Side-chain edits in an antibody Fv modelled against an IS110-like transposase domain

The chemical problem at this site is to cover a surface on which glutamates lie among aromatic side chains and glycines. Carboxylates are costly to bury without a polar partner, whereas aromatic rings and exposed backbone invite close packing. The target is an IS110-like N-terminal domain-containing transposase protein from Sphaerochaeta halotolerans, and the sequence shown may be a single domain of it. All structures and outcomes here are computed, and none has been tested by experiment.

Target: MGNKQREEKIEQLSVGVDLHKSNFTVCVMREDGELLQEEMYRTTDQGYCSFVQRMHGWEEELGCSVALAVETTGNARFFKNWMEGEGFPVVVVNTNKSKVISQSTKKNDRGNA

Starting Fv: VH: QVQLQESGAELVRPGASVKLSCKASGYTFTLGAMNWVKQRPGQGLEWIGNIFPGNGKANYNQKFKDKATLTVDKSSNTAYIQLSSPTSEDSAVYYCTRVVRGGEYWGQGTTLTVSA VL: DIQLTQSPALMSASPGEKVTMTCSASSSVPAVYWYQQKPRSSPKPWIYLTSNLASGVPARFSGSGSGTSYSLTISSMEAEDAATYYCQQRLDLPLTFGGGTKLELK

In silico complex, binder last:
């Protein structure tokens, strides 16, 4: 049903999340790996709430859905539980795969190139 | 427009497994999560769990882990909740709900009555 | 599990009165969500992320709070506002709702 509505519409945004103690950086990509933007948020209640609101804004503006990937860190389980509670699917990538988020960006650059 | 159409009211005997459905329309079903919420007559709301149709992953409230099974059928854009060994405590309205396209949507609920 | 306690469980208000109801969390949460439910109807999303009104919600409603203490306020009660209001937290699984505040027209 949805696959007949529009050609080449964005169905899903892939958002890579890099968590640190005082801030986190998000890398927003199309399904095909094209980097659309990067944004930074403070690691505070207000910062997390702003990020959640921002993701819903992307979904509304683009008619899409957001999926998240985050590196394994001390905060990753907390982040995953919260974002899944908000309805966003989350993949946690272990430290040996920290370059998977960067390499997803790198692979996406390659796919774009 | 996003719509969630739940199955009709069910009357079952104790122990007879029952499966309730929630058909989604208006957006790509495999994106986001579908939540299930229980409300007993005259009572508050309980989150049963959610399921992500894209990968089939489900999260359950521990209270319902041995009672409810969440599944999806991607070909029909339908989410299901199956209740094992129903008792009178399972008599309730069951809602499906999701957040999609920046909005939150609720089905109209399915009333399940479990009676001897 | 994060428990949400709503107070009062039952209250009445006359048209034009200011109404305030509370939602207390057993541990700090970054935000709460509010729902309005009328008899024989599904809950309706009302306020999201503590203070943002859902589409179609009258401007007389507001939400506020932080940490463990949140509130929903109606600046001037209208008859149509009689309903049960629930708060919800989404920080940690299982997602949990408060027990509800039933608001009646006096």
């Amino acid at each position: 049903m949805g696959n007949k509505q529009r050609e080449e519409k964005i169905e899903q945004l892939s958002v890579g999340v890099d968590l640190h103690k005082s801030n986190f950086t998000v890398c927003v990509m199309r399904e095909d790996g094209e980097l659309l933007q990067e944004e930074m948020y403070r690691t505070t209640d207000q910062g997390y709430c702003s990020f959640v609101q921002r993701m819903h804004g992307w979904e509304e503006e683009l008619g899409c859905s957001v999926a998240l990937a985050v590196e394994t860190t001390g905060n990753a389980r907390f982040f995953k539980n919260w974002m899944e509670g908000e309805g966003f699917p989350v993949v946690v990538v272990n430290t040996n795969k920290s370059k998977v988020i960067s390499q997803s960006t790198k692979k996406n650059d390659r796919g774009n190139a | 427009q996003v719509q969630l159409q739940e199955s009709g009211a069910e009357l079952v005997r104790p122990g007879a497994s029952v499966k309730l459905s929630c058909k989604a329309s208006g957006y790509t079903f495999t994106l986001g999560a579908m939540n299930w919420v229980k409300q007993r007559p005259g009572q508050g709301l309980e989150w049963i769990g959610n399921i992500f149709p894209g990968n089939g992953k489900a999260n359950y409230n521990q209270k319902f882990k041995d009672k409810a099974t969440l599944t999806v059928d991607k070909s029909s854009n339908t989410a299901y909740i199956q209740l094992s060994s129903p008792t009178s405590e399972d008599s309730a309205v069951y809602y499906c709900t999701r957040v999609v396209r920046g909005g939150e949507y609720w089905g109209q609920g399915t009333t399940l009555t479990v009676s001897a | 599990d994060i428990q949400l306690t709503q107070s009062p469980a039952l209250m009445s208000a006359s048209p034009g009165e200011k109404v305030t109801m509370t939602c207390s969390a057993s541990s700090s949460v970054p935000a709460v969500y509010w729902y309005q439910q009328k008899p024989r109807s599904s809950p309706k999303p009302w306020i999201y992320l503590t203070s943002n009104l859902a589409s179609g919600v009258p401007a007389r409603f507001s939400g506020s709070g932080s940490g463990t203490s949140y509130s929903l306020t109606i600046s001037s009660m209208e008859a149509e506002d009689a309903a049960t209001y629930y708060c919800q937290q989404r920080l940690d699984l299982p997602l949990t709702f408060g027990g509800g505040t039933k608001l009646e027209l006096k």

Numbering is sequential along each chain and follows no antibody scheme. Binder residues are marked heavy-chain or light-chain. Each variant is compared with the parent sequence, meaning the best design at that point.

(1) The first variant has valine in place of heavy-chain Phe52, a CDR-H2 residue that packs against target Glu84, Gly87, Phe88 and Pro89. Predicted binding is weaker, and the edit is dropped. Valine makes no consistent target contact. Elsewhere, heavy-chain Leu31 leaves target Gln12, while light-chain Asp92 gains a hydrogen bond to target Asn81. The short, branched side chain probably cannot reach the surface that the ring covers.

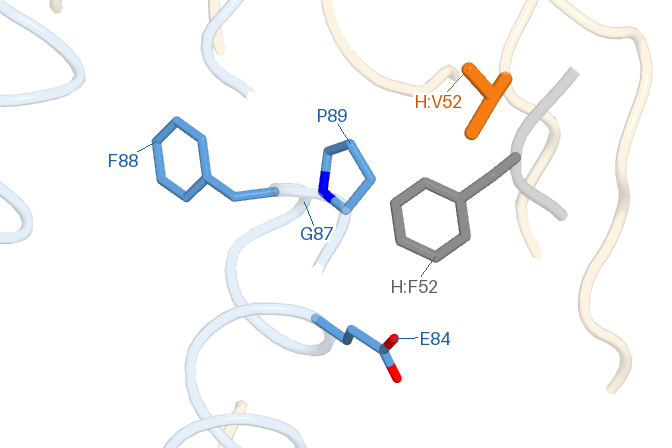
Valine in place of heavy-chain Phe52 near target Glu84, Gly87, Phe88 and Pro89, with the old side chain gray, the new one orange and target residues blue. Dashes in these pictures mark polar contacts in a single prediction; a bond that most other predictions lack is treated as absent in the text.

(2) Valine is tried in place of light-chain Arg90 in CDR-L3. The arginine lies against target Gly85 and Glu86 and forms a salt bridge with the latter. This variant has weaker predicted binding and is not kept. Valine still touches both residues but offers the carboxylate no partner, suggesting that packing alone does not replace the arginine's interaction.

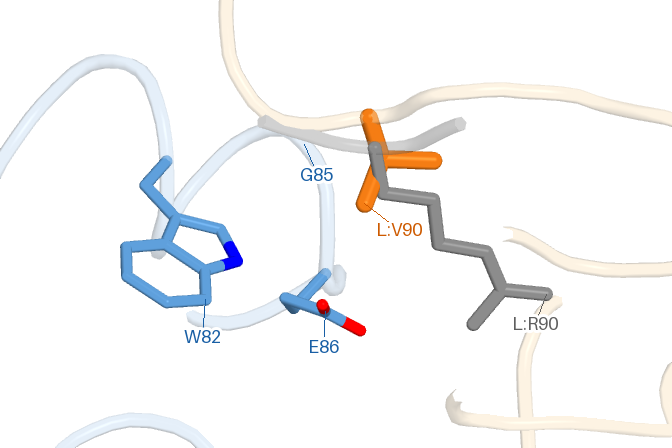
Valine in place of light-chain Arg90, with target Trp82, Gly85 and Glu86.

(3) The next edit puts alanine in place of light-chain Arg90, the salt-bridge partner of target Glu86. Predicted binding is far weaker, so arginine stays. The complex cannot be modelled with confidence, and no new contacts can be assigned. A methyl group plausibly gives up both the ion pair and the packing that valine retains.

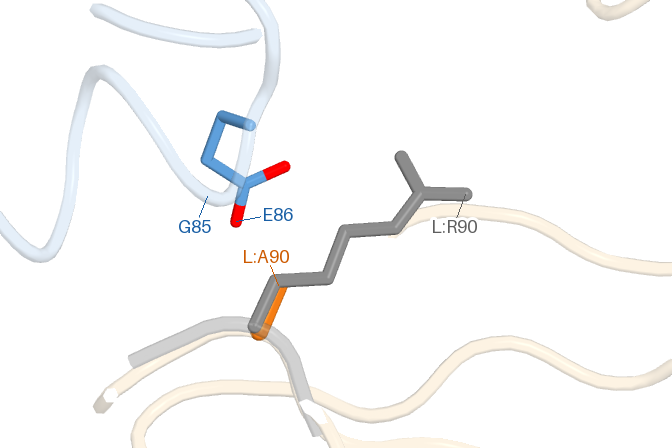
Alanine in place of light-chain Arg90, with target Gly85 and Glu86.

(4) This variant carries tryptophan in place of heavy-chain Tyr27, which sits in CDR-H1 and has no consistent contact with the target. Predicted binding is stronger, and the variant becomes the parent sequence. The tryptophan packs against target Glu11, Gly63 and Cys64 and hydrogen-bonds to Ser65. In CDR-H3, heavy-chain Val99 gains contact with target Gly87, and the backbone of heavy-chain Arg101 bonds to target Glu59. The larger ring system, which also carries a hydrogen-bond donor, appears to reach surface that tyrosine leaves unused.

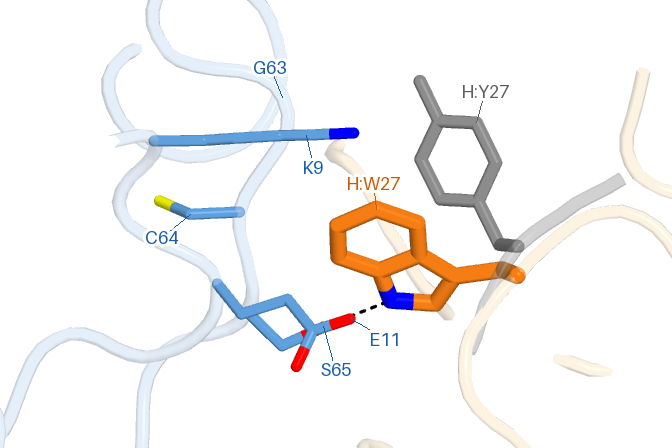
Tryptophan in place of heavy-chain Tyr27, with target Lys9, Glu11, Gly63, Cys64 and Ser65.

(5) Leucine is introduced in place of heavy-chain Val100, a CDR-H3 residue that only grazes target Glu59 and Ser65. Predicted binding is essentially unchanged, and the parent sequence stands. Leucine brushes the same residues just as lightly, so its extra carbon seems to find nothing useful to cover.

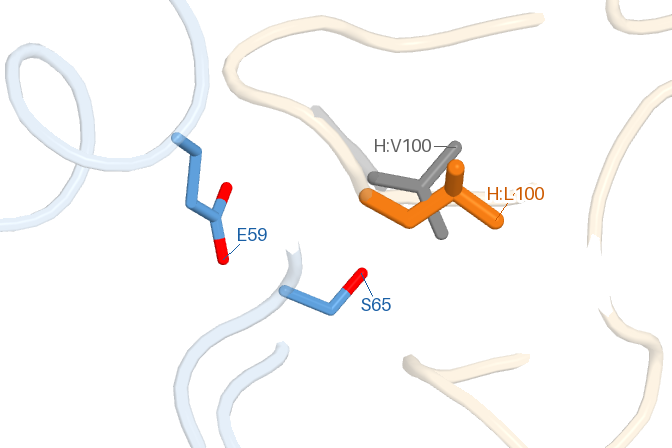
Leucine in place of heavy-chain Val100, with target Glu59 and Ser65.

(6) Lysine in place of light-chain Arg90 exchanges one cation for another at target Gly85 and Glu86. The result is far weaker predicted binding, and the edit is rejected. Lysine keeps the packing but forms no salt bridge, and heavy-chain Val99 loses target Gly87. Positive charge alone appears insufficient, perhaps because pairing with Glu86 needs the reach and planar donor arrangement of a guanidinium group. The contacts do not explain why lysine costs more than valine.

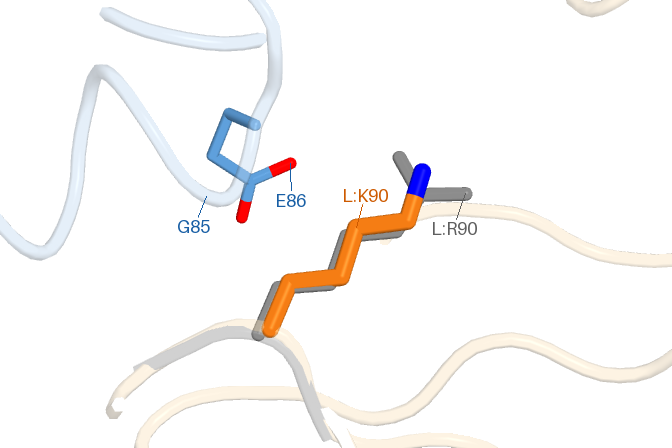
Lysine in place of light-chain Arg90, with target Gly85 and Glu86.

(7) Here phenylalanine stands in place of light-chain Leu91, the CDR-L3 residue resting on target Phe78 and Trp82. Predicted binding stays about the same, and leucine is retained. Phenylalanine contacts the same rings, suggesting that this patch accepts either nonpolar side chain without rewarding the extra size.

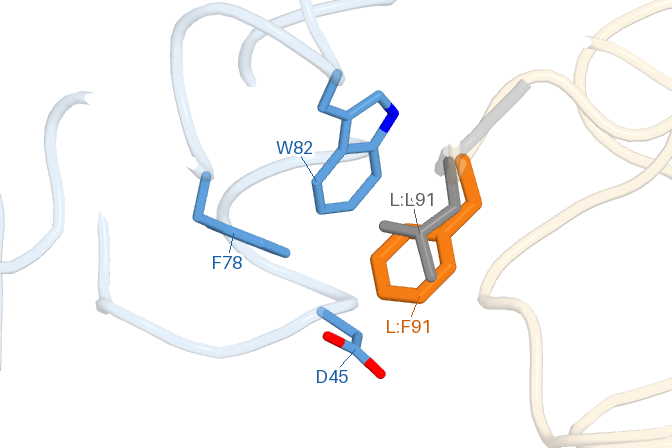
Phenylalanine in place of light-chain Leu91, with target Asp45, Phe78 and Trp82.

(8) Tyrosine goes in place of heavy-chain Gly102, whose backbone in CDR-H3 hydrogen-bonds to target Glu59. Predicted binding weakens, so the parent sequence is kept. Tyrosine packs against target Glu60, but the backbone bonds from heavy-chain positions 101 and 102 to Glu59 disappear. Heavy-chain Trp27 and Val99 also lose target Glu11 and Gly87, respectively. A bulky side chain may prevent the close approach or loop shape that glycine allows.

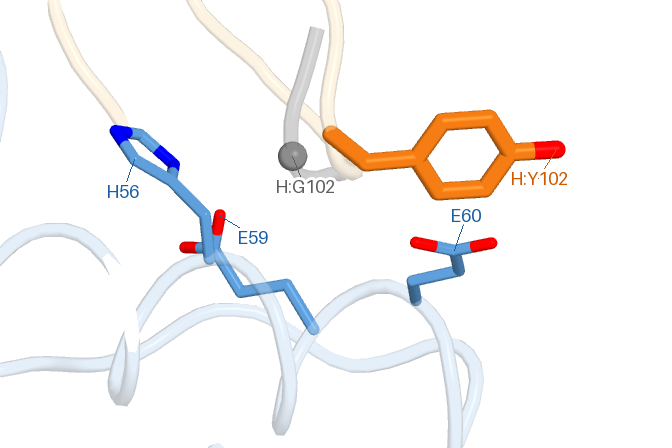
Tyrosine in place of heavy-chain Gly102, with target His56, Glu59 and Glu60.

(9) This variant has glutamate in place of heavy-chain Phe52, the ring covering target Glu84 and Gly87 to Pro89. Predicted binding is much weaker, and the edit is discarded. The binder shifts, and the glutamate finds no stable contact. Heavy-chain Trp27 loses target Glu11 and Ser65, and heavy-chain Leu31 loses target Gln12, although light-chain Asp92 bonds to target Asn81. Lost ring packing probably hurts here as with valine, and repulsion from target Glu84 may add to the cost.

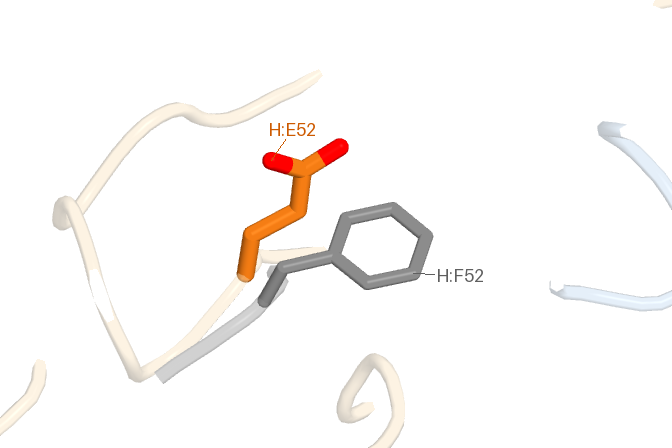
Glutamate in place of heavy-chain Phe52, with the old binder laid onto the new pose and no target residue close enough to be drawn.

(10) Histidine is tested in place of light-chain Arg90, which packs against target Gly85 and pairs with Glu86. Binding is predicted to be far weaker, and arginine remains. Histidine touches both residues and hydrogen-bonds to Glu86, but makes no salt bridge. In CDR-H1, heavy-chain Trp27 loses target Glu11 and Ser65, and heavy-chain Thr28 loses its bond to Glu11. A shorter, mostly neutral donor seems a poor substitute for guanidinium.

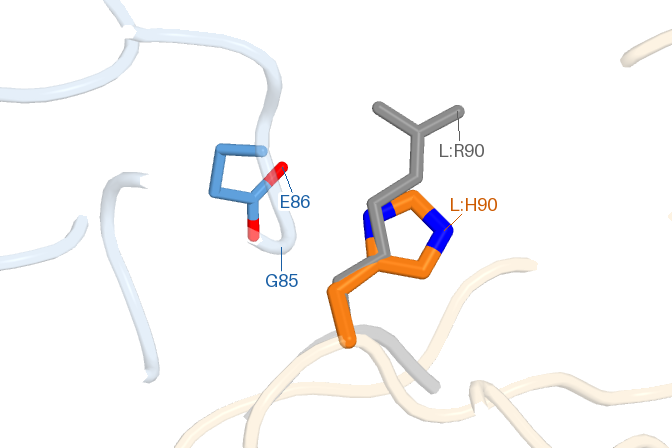
Histidine in place of light-chain Arg90, with target Gly85 and Glu86.

(11) The edit is glutamine in place of heavy-chain Ala33, a CDR-H1 residue lying against target Gly87. Predicted binding becomes far weaker, and alanine is kept. Glutamine still touches Gly87, but heavy-chain Trp27 loses target Glu11, Cys64 and Ser65. New contacts join heavy-chain Leu31 to target Cys64, the light-chain Leu91 backbone to that of target Trp82, and light-chain Asp92 to target Asn81, without offsetting the loss. The space beside Gly87 is probably too tight for a long side chain.

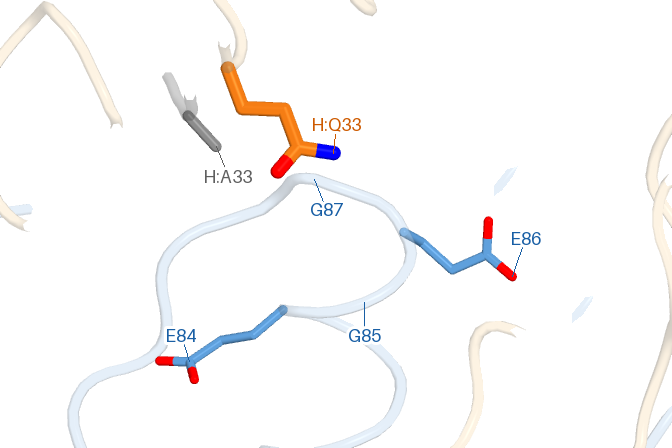
Glutamine in place of heavy-chain Ala33, with target Glu84, Gly85, Glu86 and Gly87.

(12) Glutamate is put in place of light-chain Leu91, which packs against target Phe78 and Trp82. Much weaker predicted binding follows, and the variant is set aside. The glutamate keeps Phe78 but loses Trp82, and the binder moves. Heavy-chain Trp27 and Thr28 lose target Glu11, and Trp27 also loses its bond to target Ser65. Since leucine and phenylalanine are both tolerated, the likely cause is a strongly hydrated charge on an aromatic patch.

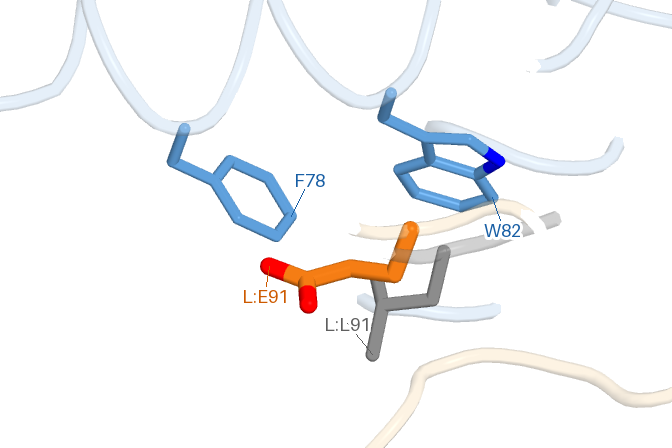
Glutamate in place of light-chain Leu91, with target Phe78 and Trp82.

(13) Arginine is introduced in place of heavy-chain Gly102, the backbone partner of target Glu59. Predicted binding is weaker, so glycine stays. Arginine packs against target His56 and Glu60 and forms a salt bridge with Glu60. However, the backbone bond to Glu59 goes, as do the contacts of heavy-chain Trp27 with target Glu11 and Ser65 and of heavy-chain Thr28 with Glu11. As with tyrosine, added bulk appears to disturb more than the new contacts repay.

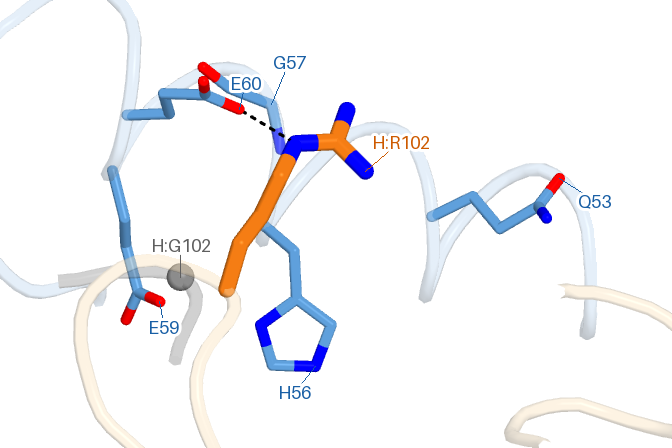
Arginine in place of heavy-chain Gly102, with target Gln53, His56, Gly57, Glu59 and Glu60.

(14) This variant has asparagine in place of heavy-chain Gly32, a CDR-H1 residue in marginal contact with target Ser65 and Gly87. Predicted binding is stronger, and this becomes the parent sequence. Asparagine hydrogen-bonds to target Glu59, and the binder settles into a shifted position. Heavy-chain Thr30 and the backbone of heavy-chain Leu31 now bond to target Ser65, and Leu31 packs against target Pro89. Heavy-chain Trp27 gives up its packing against target Glu11, Gly63 and Cys64. A compact amide donor suits the carboxylate, though the gain may owe as much to the reseated loop.

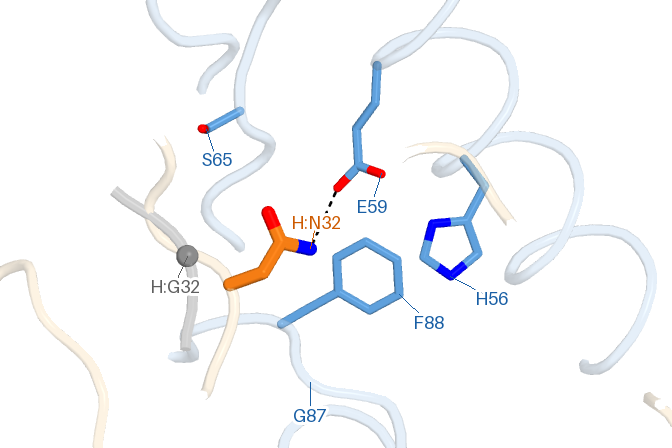
Asparagine in place of heavy-chain Gly32, with target His56, Glu59, Ser65, Gly87 and Phe88.

(15) Leucine is tried again in place of heavy-chain Val100, which now lightly touches target His56 and Glu59. There is no appreciable change in predicted binding, and valine is retained. Leucine only skims Glu59, and heavy-chain Thr30 loses its bond to target Ser65. In both backgrounds this side chain seems peripheral.

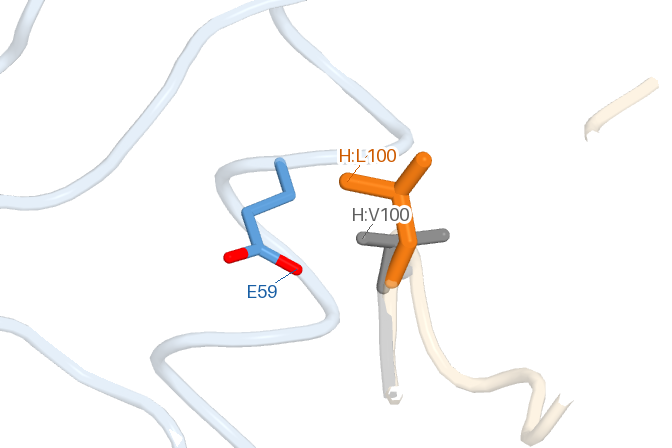
Leucine in place of heavy-chain Val100, with target Glu59.

The best design is variant 14, which carries heavy-chain Trp27 and Asn32 with an unchanged light chain. Its interface is modelled with confidence, and its predicted binding is far stronger than that of the starting Fv.

Final Fv: VH: QVQLQESGAELVRPGASVKLSCKASGWTFTLNAMNWVKQRPGQGLEWIGNIFPGNGKANYNQKFKDKATLTVDKSSNTAYIQLSSPTSEDSAVYYCTRVVRGGEYWGQGTTLTVSA VL: DIQLTQSPALMSASPGEKVTMTCSASSSVPAVYWYQQKPRSSPKPWIYLTSNLASGVPARFSGSGSGTSYSLTISSMEAEDAATYYCQQRLDLPLTFGGGTKLELK

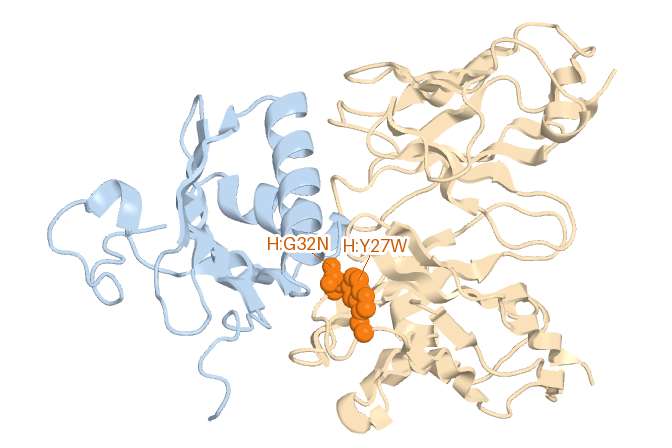
The whole final complex, with the target pale blue, the binder pale orange and side chains that differ from the start shown as orange spheres.

The predictions favor a binder that grips the target segment from Phe78 to Pro89 with both chains. Light-chain position 90 needs arginine opposite target Glu86, light-chain 91 needs a nonpolar side chain such as leucine or phenylalanine on target Phe78 and Trp82, and heavy-chain 52 is best served by its aromatic ring over target Gly87 to Pro89. Light-chain Tyr33 and heavy-chain Lys57 also supply polar partners for target Glu86 and Glu84, respectively, although neither is varied here.

In CDR-H1, the predictions favor asparagine at heavy-chain 32 as a donor to target Glu59. They also favor tryptophan at heavy-chain 27, but its packing is lost after the Asn32 shift, so its value in the final design is uncertain. Heavy-chain 100 accepts valine or leucine. The edits to avoid are bulky residues at heavy-chain Ala33 and Gly102, acidic residues at heavy-chain 52 and light-chain 91, and replacements for light-chain Arg90, even one that keeps its charge.